# Side-chain substitutions in a minibinder against Head Tail Connector Protein

The binder covered a surface of Head Tail Connector Protein formed by two stretches of the target chain. One was an acidic loop and its flanking helices near the N terminus. The other was a mostly helical region mixing aromatic, polar and charged side chains.

Target sequence: MGIMNDIVNMLDFDREHIETDEGTKSKIELIIANGKQHLRDYNPLLTDEDFERATRARSLLFDYCRYAYSNAVEMFDHNFESEILKLRQEYEVRMYDTEE

Starting binder, 79 residues: SGLPRPEAEALAKAQKKYILAKLAANLKQKKAKLEAKIAAAAGDEKKIKRLKRRHKKDVKMLKEVFAKYINKVVDDILN

Predicted starting complex, target first:
Amino acid sequence: MGIMNDIVNMLDFDREHIETDEGTKSKIELIIANGKQHLRDYNPLLTDEDFERATRARSLLFDYCRYAYSNAVEMFDHNFESEILKLRQEYEVRMYDTEE
Amino acid sequence: SGLPRPEAEALAKAQKKYILAKLAANLKQKKAKLEAKIAAAAGDEKKIKRLKRRHKKDVKMLKEVFAKYINKVVDDILN
Repeated sequence: MGIMNDIVNMLDFDREHIETDEGTKSKIELIIANGKQHLRDYNPLLTDEDFERATRARSLLFDYCRYAYSNAVEMFDHNFESEILKLRQEYEVRMYDTEE
Repeated sequence: SGLPRPEAEALAKAQKKYILAKLAANLKQKKAKLEAKIAAAAGDEKKIKRLKRRHKKDVKMLKEVFAKYINKVVDDILN
């Protein structure tokens, strides 16, 4: 099950609504893409796989999408600053996790 | 915050009022857009019910997002 389906479920959309409303579908797809890039600005090593697994990056992407969908994306960084700091710290650990 | 307590409380109250005004403006805009979509639905009751249901969900989420933001802003100022 892809990240798109998970976000649609989180926003509580009917499947029929999304399947028949291309404008809403495209808006959500753009929000997801913007969210991934926004988080990659903080942790450049994030991969698409990181967003598909039960990770901090995935949780932050979900919250980003909730705020962006609500036209309140400017509130995201402030509200989640502690989690964003932890995301950046995870990047540093991954950089040093190069032992055999 | 670094402010004396009375100044911090006045700032928090002013920020809360400002953010609530933004919420009210956002809600008013969403209502106007809903009314336009209902008019465009030309009496299609199934579509109108779907639009109203989506609007209710959107309003609930918007209020939750704003409430969390207000709490965070106020807490940062006072503590």

Nearly all the starting contacts came from helix 2 of the binder. R53, R54 and K57 faced the acidic loop, D58 through F66 met the middle of the site, and K68 through D76 lay against target M75 to E81. From helix 1, K22 formed a salt bridge with target E74.

All structures and binding outcomes here were predicted by computer, not measured. Each step made one substitution in the best design so far and was judged against it.

## 1. V73T

V73T left predicted binding unchanged. Valine at this helix 2 position only grazed target H78, and the similarly sized threonine did the same. So marginal a contact probably offered little to gain or lose from a hydroxyl group. Valine was kept.

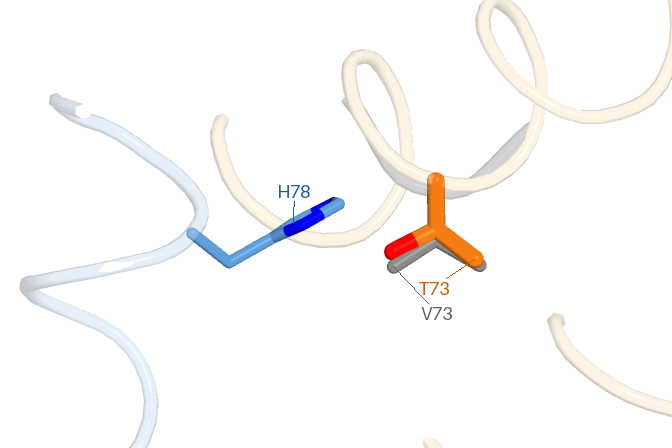
V73T beside target H78, with the old side chain in gray, the new one in orange and the target residue in blue. Here and below, any dashes link polar atoms that lie close in one sampled model; some don't hold up in repeat predictions, and the text doesn't count them.

## 2. K57A

With K57A, the design was predicted to bind more weakly. The helix 2 lysine had rested against target D12, pairing with its carboxylate and hydrogen bonding to its backbone. The variant could not be placed reliably on the target, but alanine has neither the reach nor the charge for those interactions, which likely explains the loss. K57 stayed.

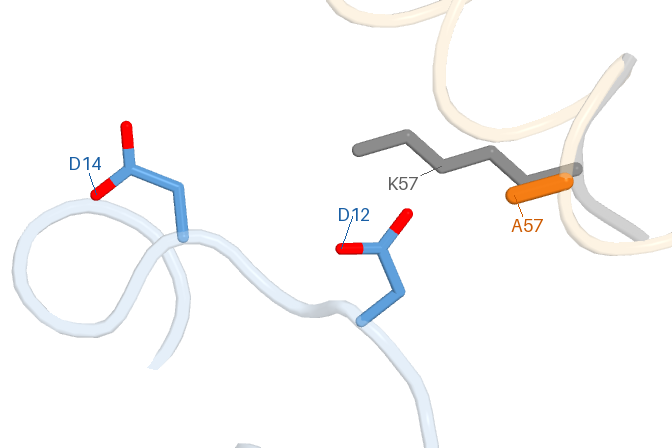
K57A with target D12 and D14.

## 3. R54K

R54K was predicted to be deleterious and was dropped. Arginine had reached from helix 2 to the backbone of target L11 and D12, forming hydrogen bonds while lying against F13 and H17. No dependable model of the lysine complex emerged. Since the charge was preserved, shape and hydrogen-bond geometry seem to have mattered here.

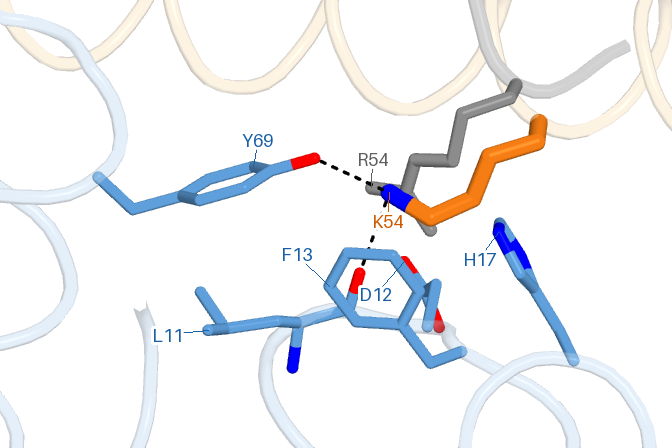
R54K among target L11, D12, F13, H17 and Y69.

## 4. V65W

The modelled interface deteriorated sharply with V65W. Valine sat in the middle of the binding face of helix 2, against target Y67. The variant's binding mode was uncertain, though an indole ring may simply be too large for a spot where the two proteins approach closely. Valine remained.

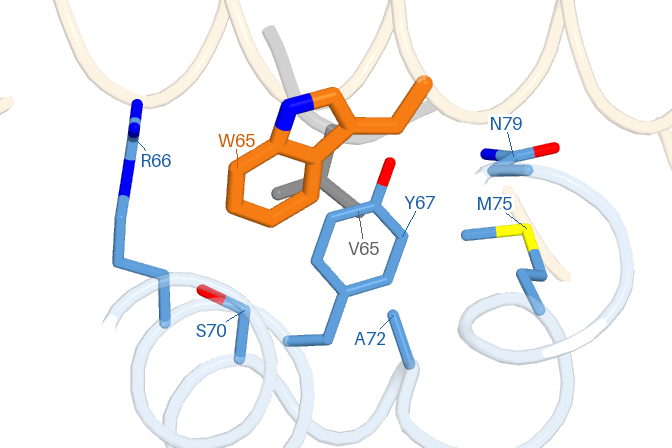
V65W surrounded by target R66, Y67, S70, A72, M75 and N79.

## 5. K57Y

K57Y greatly reduced predicted binding and was set aside. Tyrosine cannot reproduce the lysine's salt bridge to target D12, and its own contacts could not be established. Together with the alanine result, this suggested that the position needs a flexible, positively charged side chain, with a rigid ring perhaps adding a steric cost.

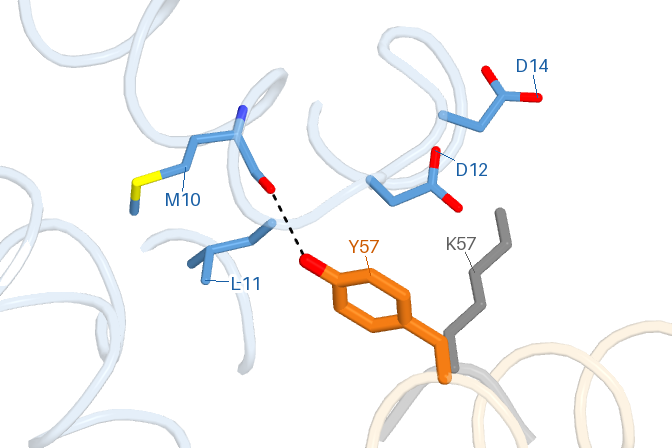
K57Y near target M10, L11, D12 and D14.

## 6. A42K

A42K was predicted to be neutral. The position lay in a binder loop, where neither alanine nor lysine made lasting contact with the target, so the added charge was presumably too remote to matter. It was not carried forward.

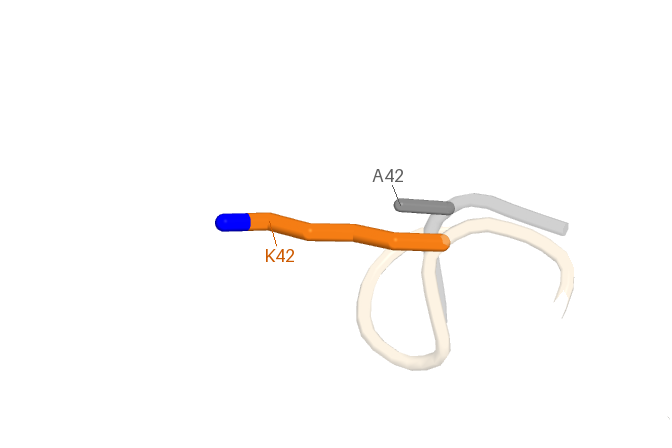
A42K, with no target residue near enough to be drawn.

## 7. D76L

The D76L variant was predicted to bind far more weakly. Aspartate, near the end of helix 2, had formed a hydrogen bond with target H78, which leucine cannot do. Losing that polar anchor is a plausible cause, although there was no trustworthy structure of the variant complex to confirm it. D76 was retained.

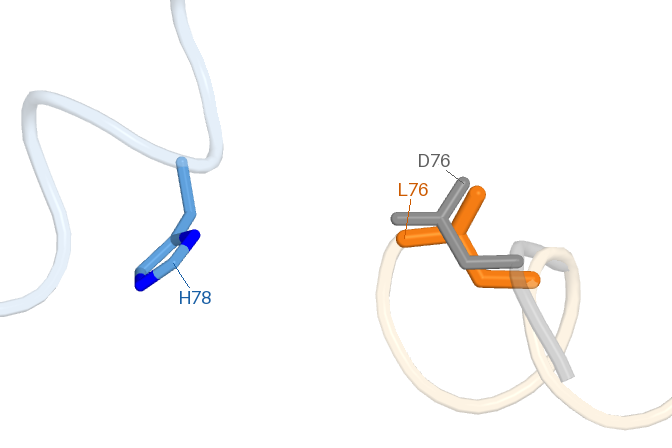
D76L next to target H78.

## 8. M61E

M61E was predicted to be very harmful, and methionine stayed. From the middle of the helix 2 binding face, it had nestled against target L11 and R66. Glutamate might in principle pair with that arginine, but the variant found no well-defined position on the target. Burying a carboxylate beside a leucine probably cost more than any pairing could return.

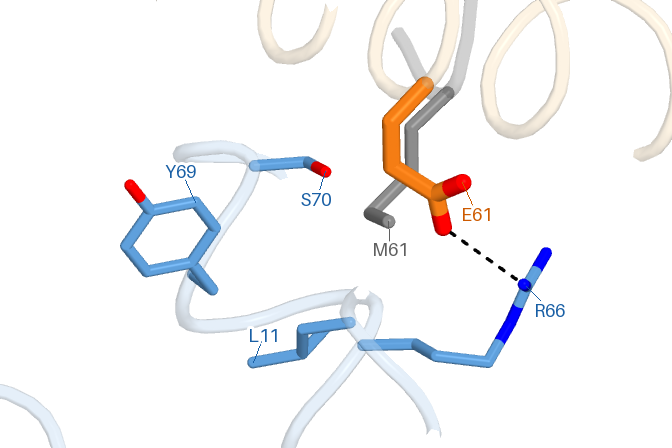
M61E with target L11, R66, Y69 and S70.

## 9. D58I

Predicted binding fell steeply with D58I. The helix 2 aspartate had leaned on target Y69 and hydrogen bonded to it. How the variant would sit was unclear, but isoleucine cannot accept a hydrogen bond and may have left the tyrosine hydroxyl without a partner. The starting sequence remained the best design so far.

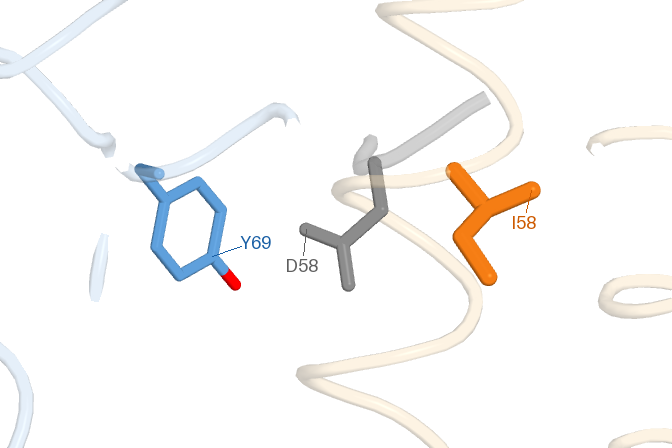
D58I beside target Y69, with the variant superimposed on the earlier design's pose.

## 10. R54Q

R54Q improved predicted binding and was carried forward. Glutamine gave up the arginine's hydrogen bonds to the backbone of target L11 and D12, bonded to the backbone of D14 instead, and stayed against H17. Nearby, binder R50 gained contact with target E16 and a hydrogen bond to T20, and binder R53 formed a salt bridge with E16, while binder K57 lost its packing against D12. Given the lysine result, a shorter, neutral amide may have fitted this loop better than either cation and let its neighbours settle.

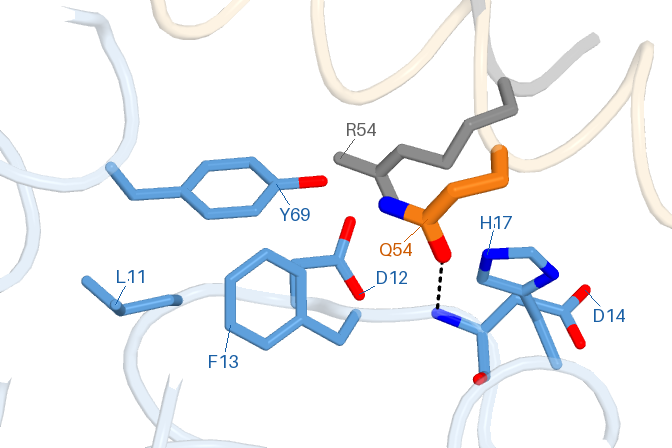
R54Q among target L11, D12, F13, D14, H17 and Y69.

## 11. L62M

Adding L62M gave a design predicted to bind more tightly, so it joined R54Q. Both leucine and methionine touched target S70 from helix 2, and the differences appeared around them. Binder V65 gained contact with target S70 and binder F66 with target A72, while binder K57 lost a contact with target F13. The unbranched, flexible methionine may have allowed the middle of the helix to seat more closely.

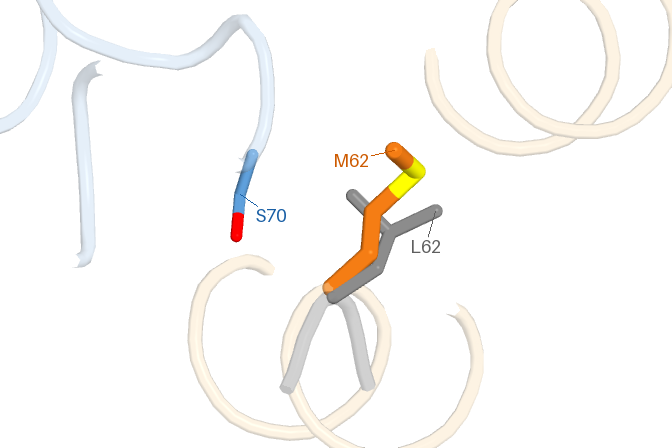
L62M against target S70.

## 12. Y69H

Y69H in the binder was predicted to be beneficial. Tyrosine had lain against target M75, H78 and N79. Histidine no longer touched H78, but kept the other contacts and added a hydrogen bond to N79. A turn further along helix 2, K72 came to rest against target E81. The smaller ring apparently placed a polar atom where the asparagine could use it. The best design so far became R54Q/L62M/Y69H.

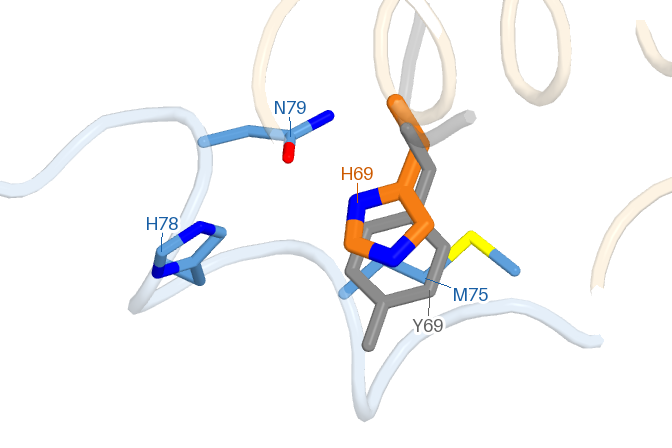
Binder Y69H with target M75, H78 and N79.

## 13. M61Y

With M61Y, the modelled interface deteriorated markedly. Tyrosine kept the methionine's contacts with target L11 and R66 and even hydrogen bonded to R66, so the local contacts did not explain the result. Elsewhere, binder V65 lost its packing against target R66, as did binder K72 against H78 and E81. The stiff ring may have wedged the helix outward. Methionine was again retained.

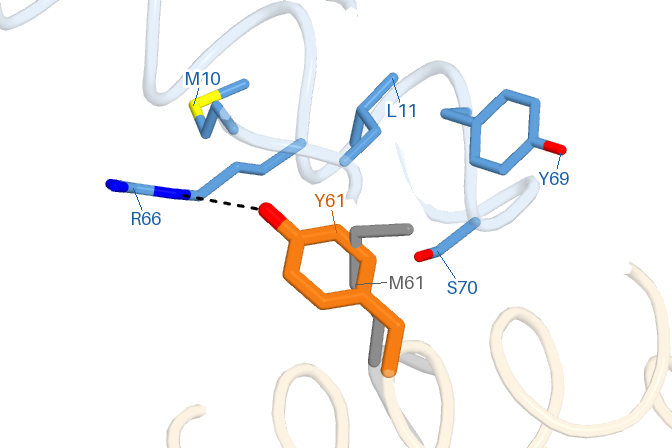
M61Y among target M10, L11, R66, Y69 and S70.

## 14. R53N

R53N was predicted to be harmless but brought no gain, and arginine stayed. Its salt bridge from helix 2 to target D14 disappeared in the variant, where asparagine found no consistent partner. That ion pair probably contributed little, as is common when water competes for both charges.

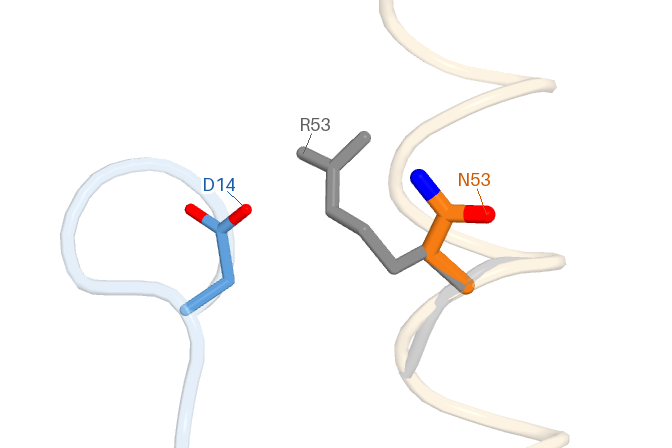
R53N near target D14.

## 15. K72H

Predicted binding was reduced by K72H. Lysine, late in helix 2, had stretched along target H78, N79 and E81 and formed a salt bridge with E81. Histidine held only N79, adding a hydrogen bond to its backbone, while binder H69 picked up contact with target H78. These gains apparently did not make up for the lysine's reach and charge, and K72 was kept.

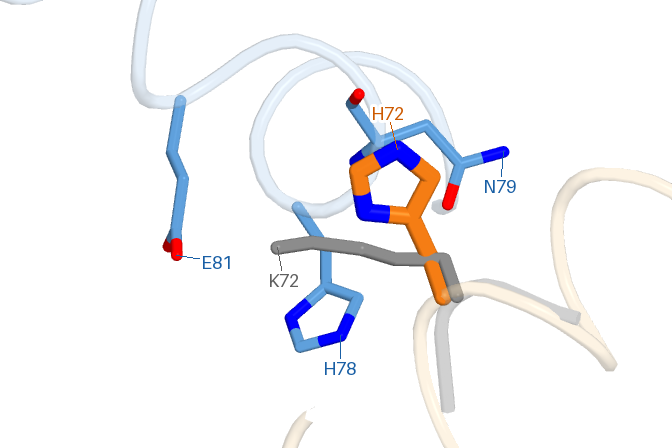
K72H with target H78, N79 and E81.

## 16. K68E

The modelled interface improved with K68E, which was added to the best design so far. Lysine at this helix 2 position had rested on target F80. Glutamate instead formed a salt bridge with target R66 and a hydrogen bond with Y67. The charge reversal likely helped by giving the target's arginine a complementary partner where the binder had carried a like charge.

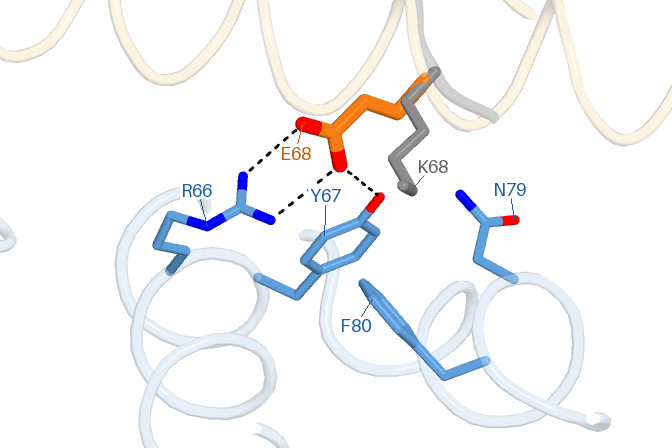
K68E among target R66, Y67, N79 and F80.

## 17. R50H

R50H made no appreciable difference to predicted binding and was not adopted. Arginine had touched target E16 from the edge of the helix 2 binding face. Histidine hydrogen bonded to target D14 and E16, and binder Q29 gained a hydrogen bond to target N71. The new bonds may have been too exposed to add much, or may merely have offset the loss of positive charge near an acidic patch.

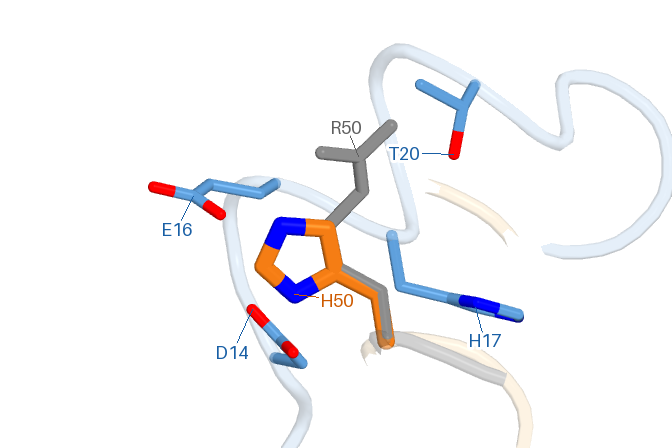
R50H near target D14, E16, H17 and T20.

## The best design

The best design overall was R54Q/L62M/K68E/Y69H. It was predicted to bind far more tightly than the starting design, and its interface was modelled with confidence.

Final sequence: SGLPRPEAEALAKAQKKYILAKLAANLKQKKAKLEAKIAAAAGDEKKIKRLKRQHKKDVKMMKEVFAEHINKVVDDILN

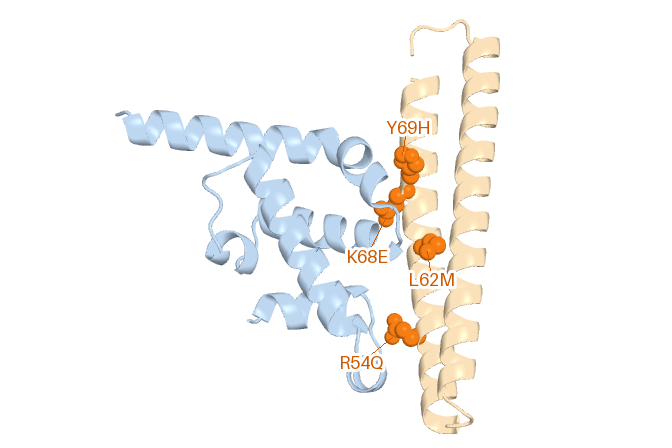
The whole final complex, with the target in pale blue, the binder in pale orange and the side chains that differ from the start as orange spheres.

## What this target wants from a binder

The predictions favored a long helix with a close-fitting nonpolar centre and specific polar partners on either side. In the centre, they preferred methionine at binder position 61, against target L11 and R66, and at 62, against target S70, with a compact valine at 65. Large aromatic rings at 61 or 65 and an acid at 61 were strongly disfavored.

Toward the acidic loop, the models favored lysine at binder position 57 for target D12, glutamine at 54 for the backbone of target D14, and aspartate at 58 for target Y69. Positive charge alone was not enough, since lysine at 54 was predicted to be harmful. At the other end, they favored glutamate at 68 for target R66 and Y67, histidine at 69 for target N79, lysine at 72 for target E81, and aspartate at 76 for target H78, even though that aspartate lay close to the like charge of E81.

Binder positions 42, 50, 53 and 73 each tolerated the one substitution tried, while K22, N26 and F66 made contacts but went untested. Above all, the predictions argued against crowding the centre, removing the lysine at 57 or 72, or trading either hydrogen-bonding aspartate for a hydrophobic side chain.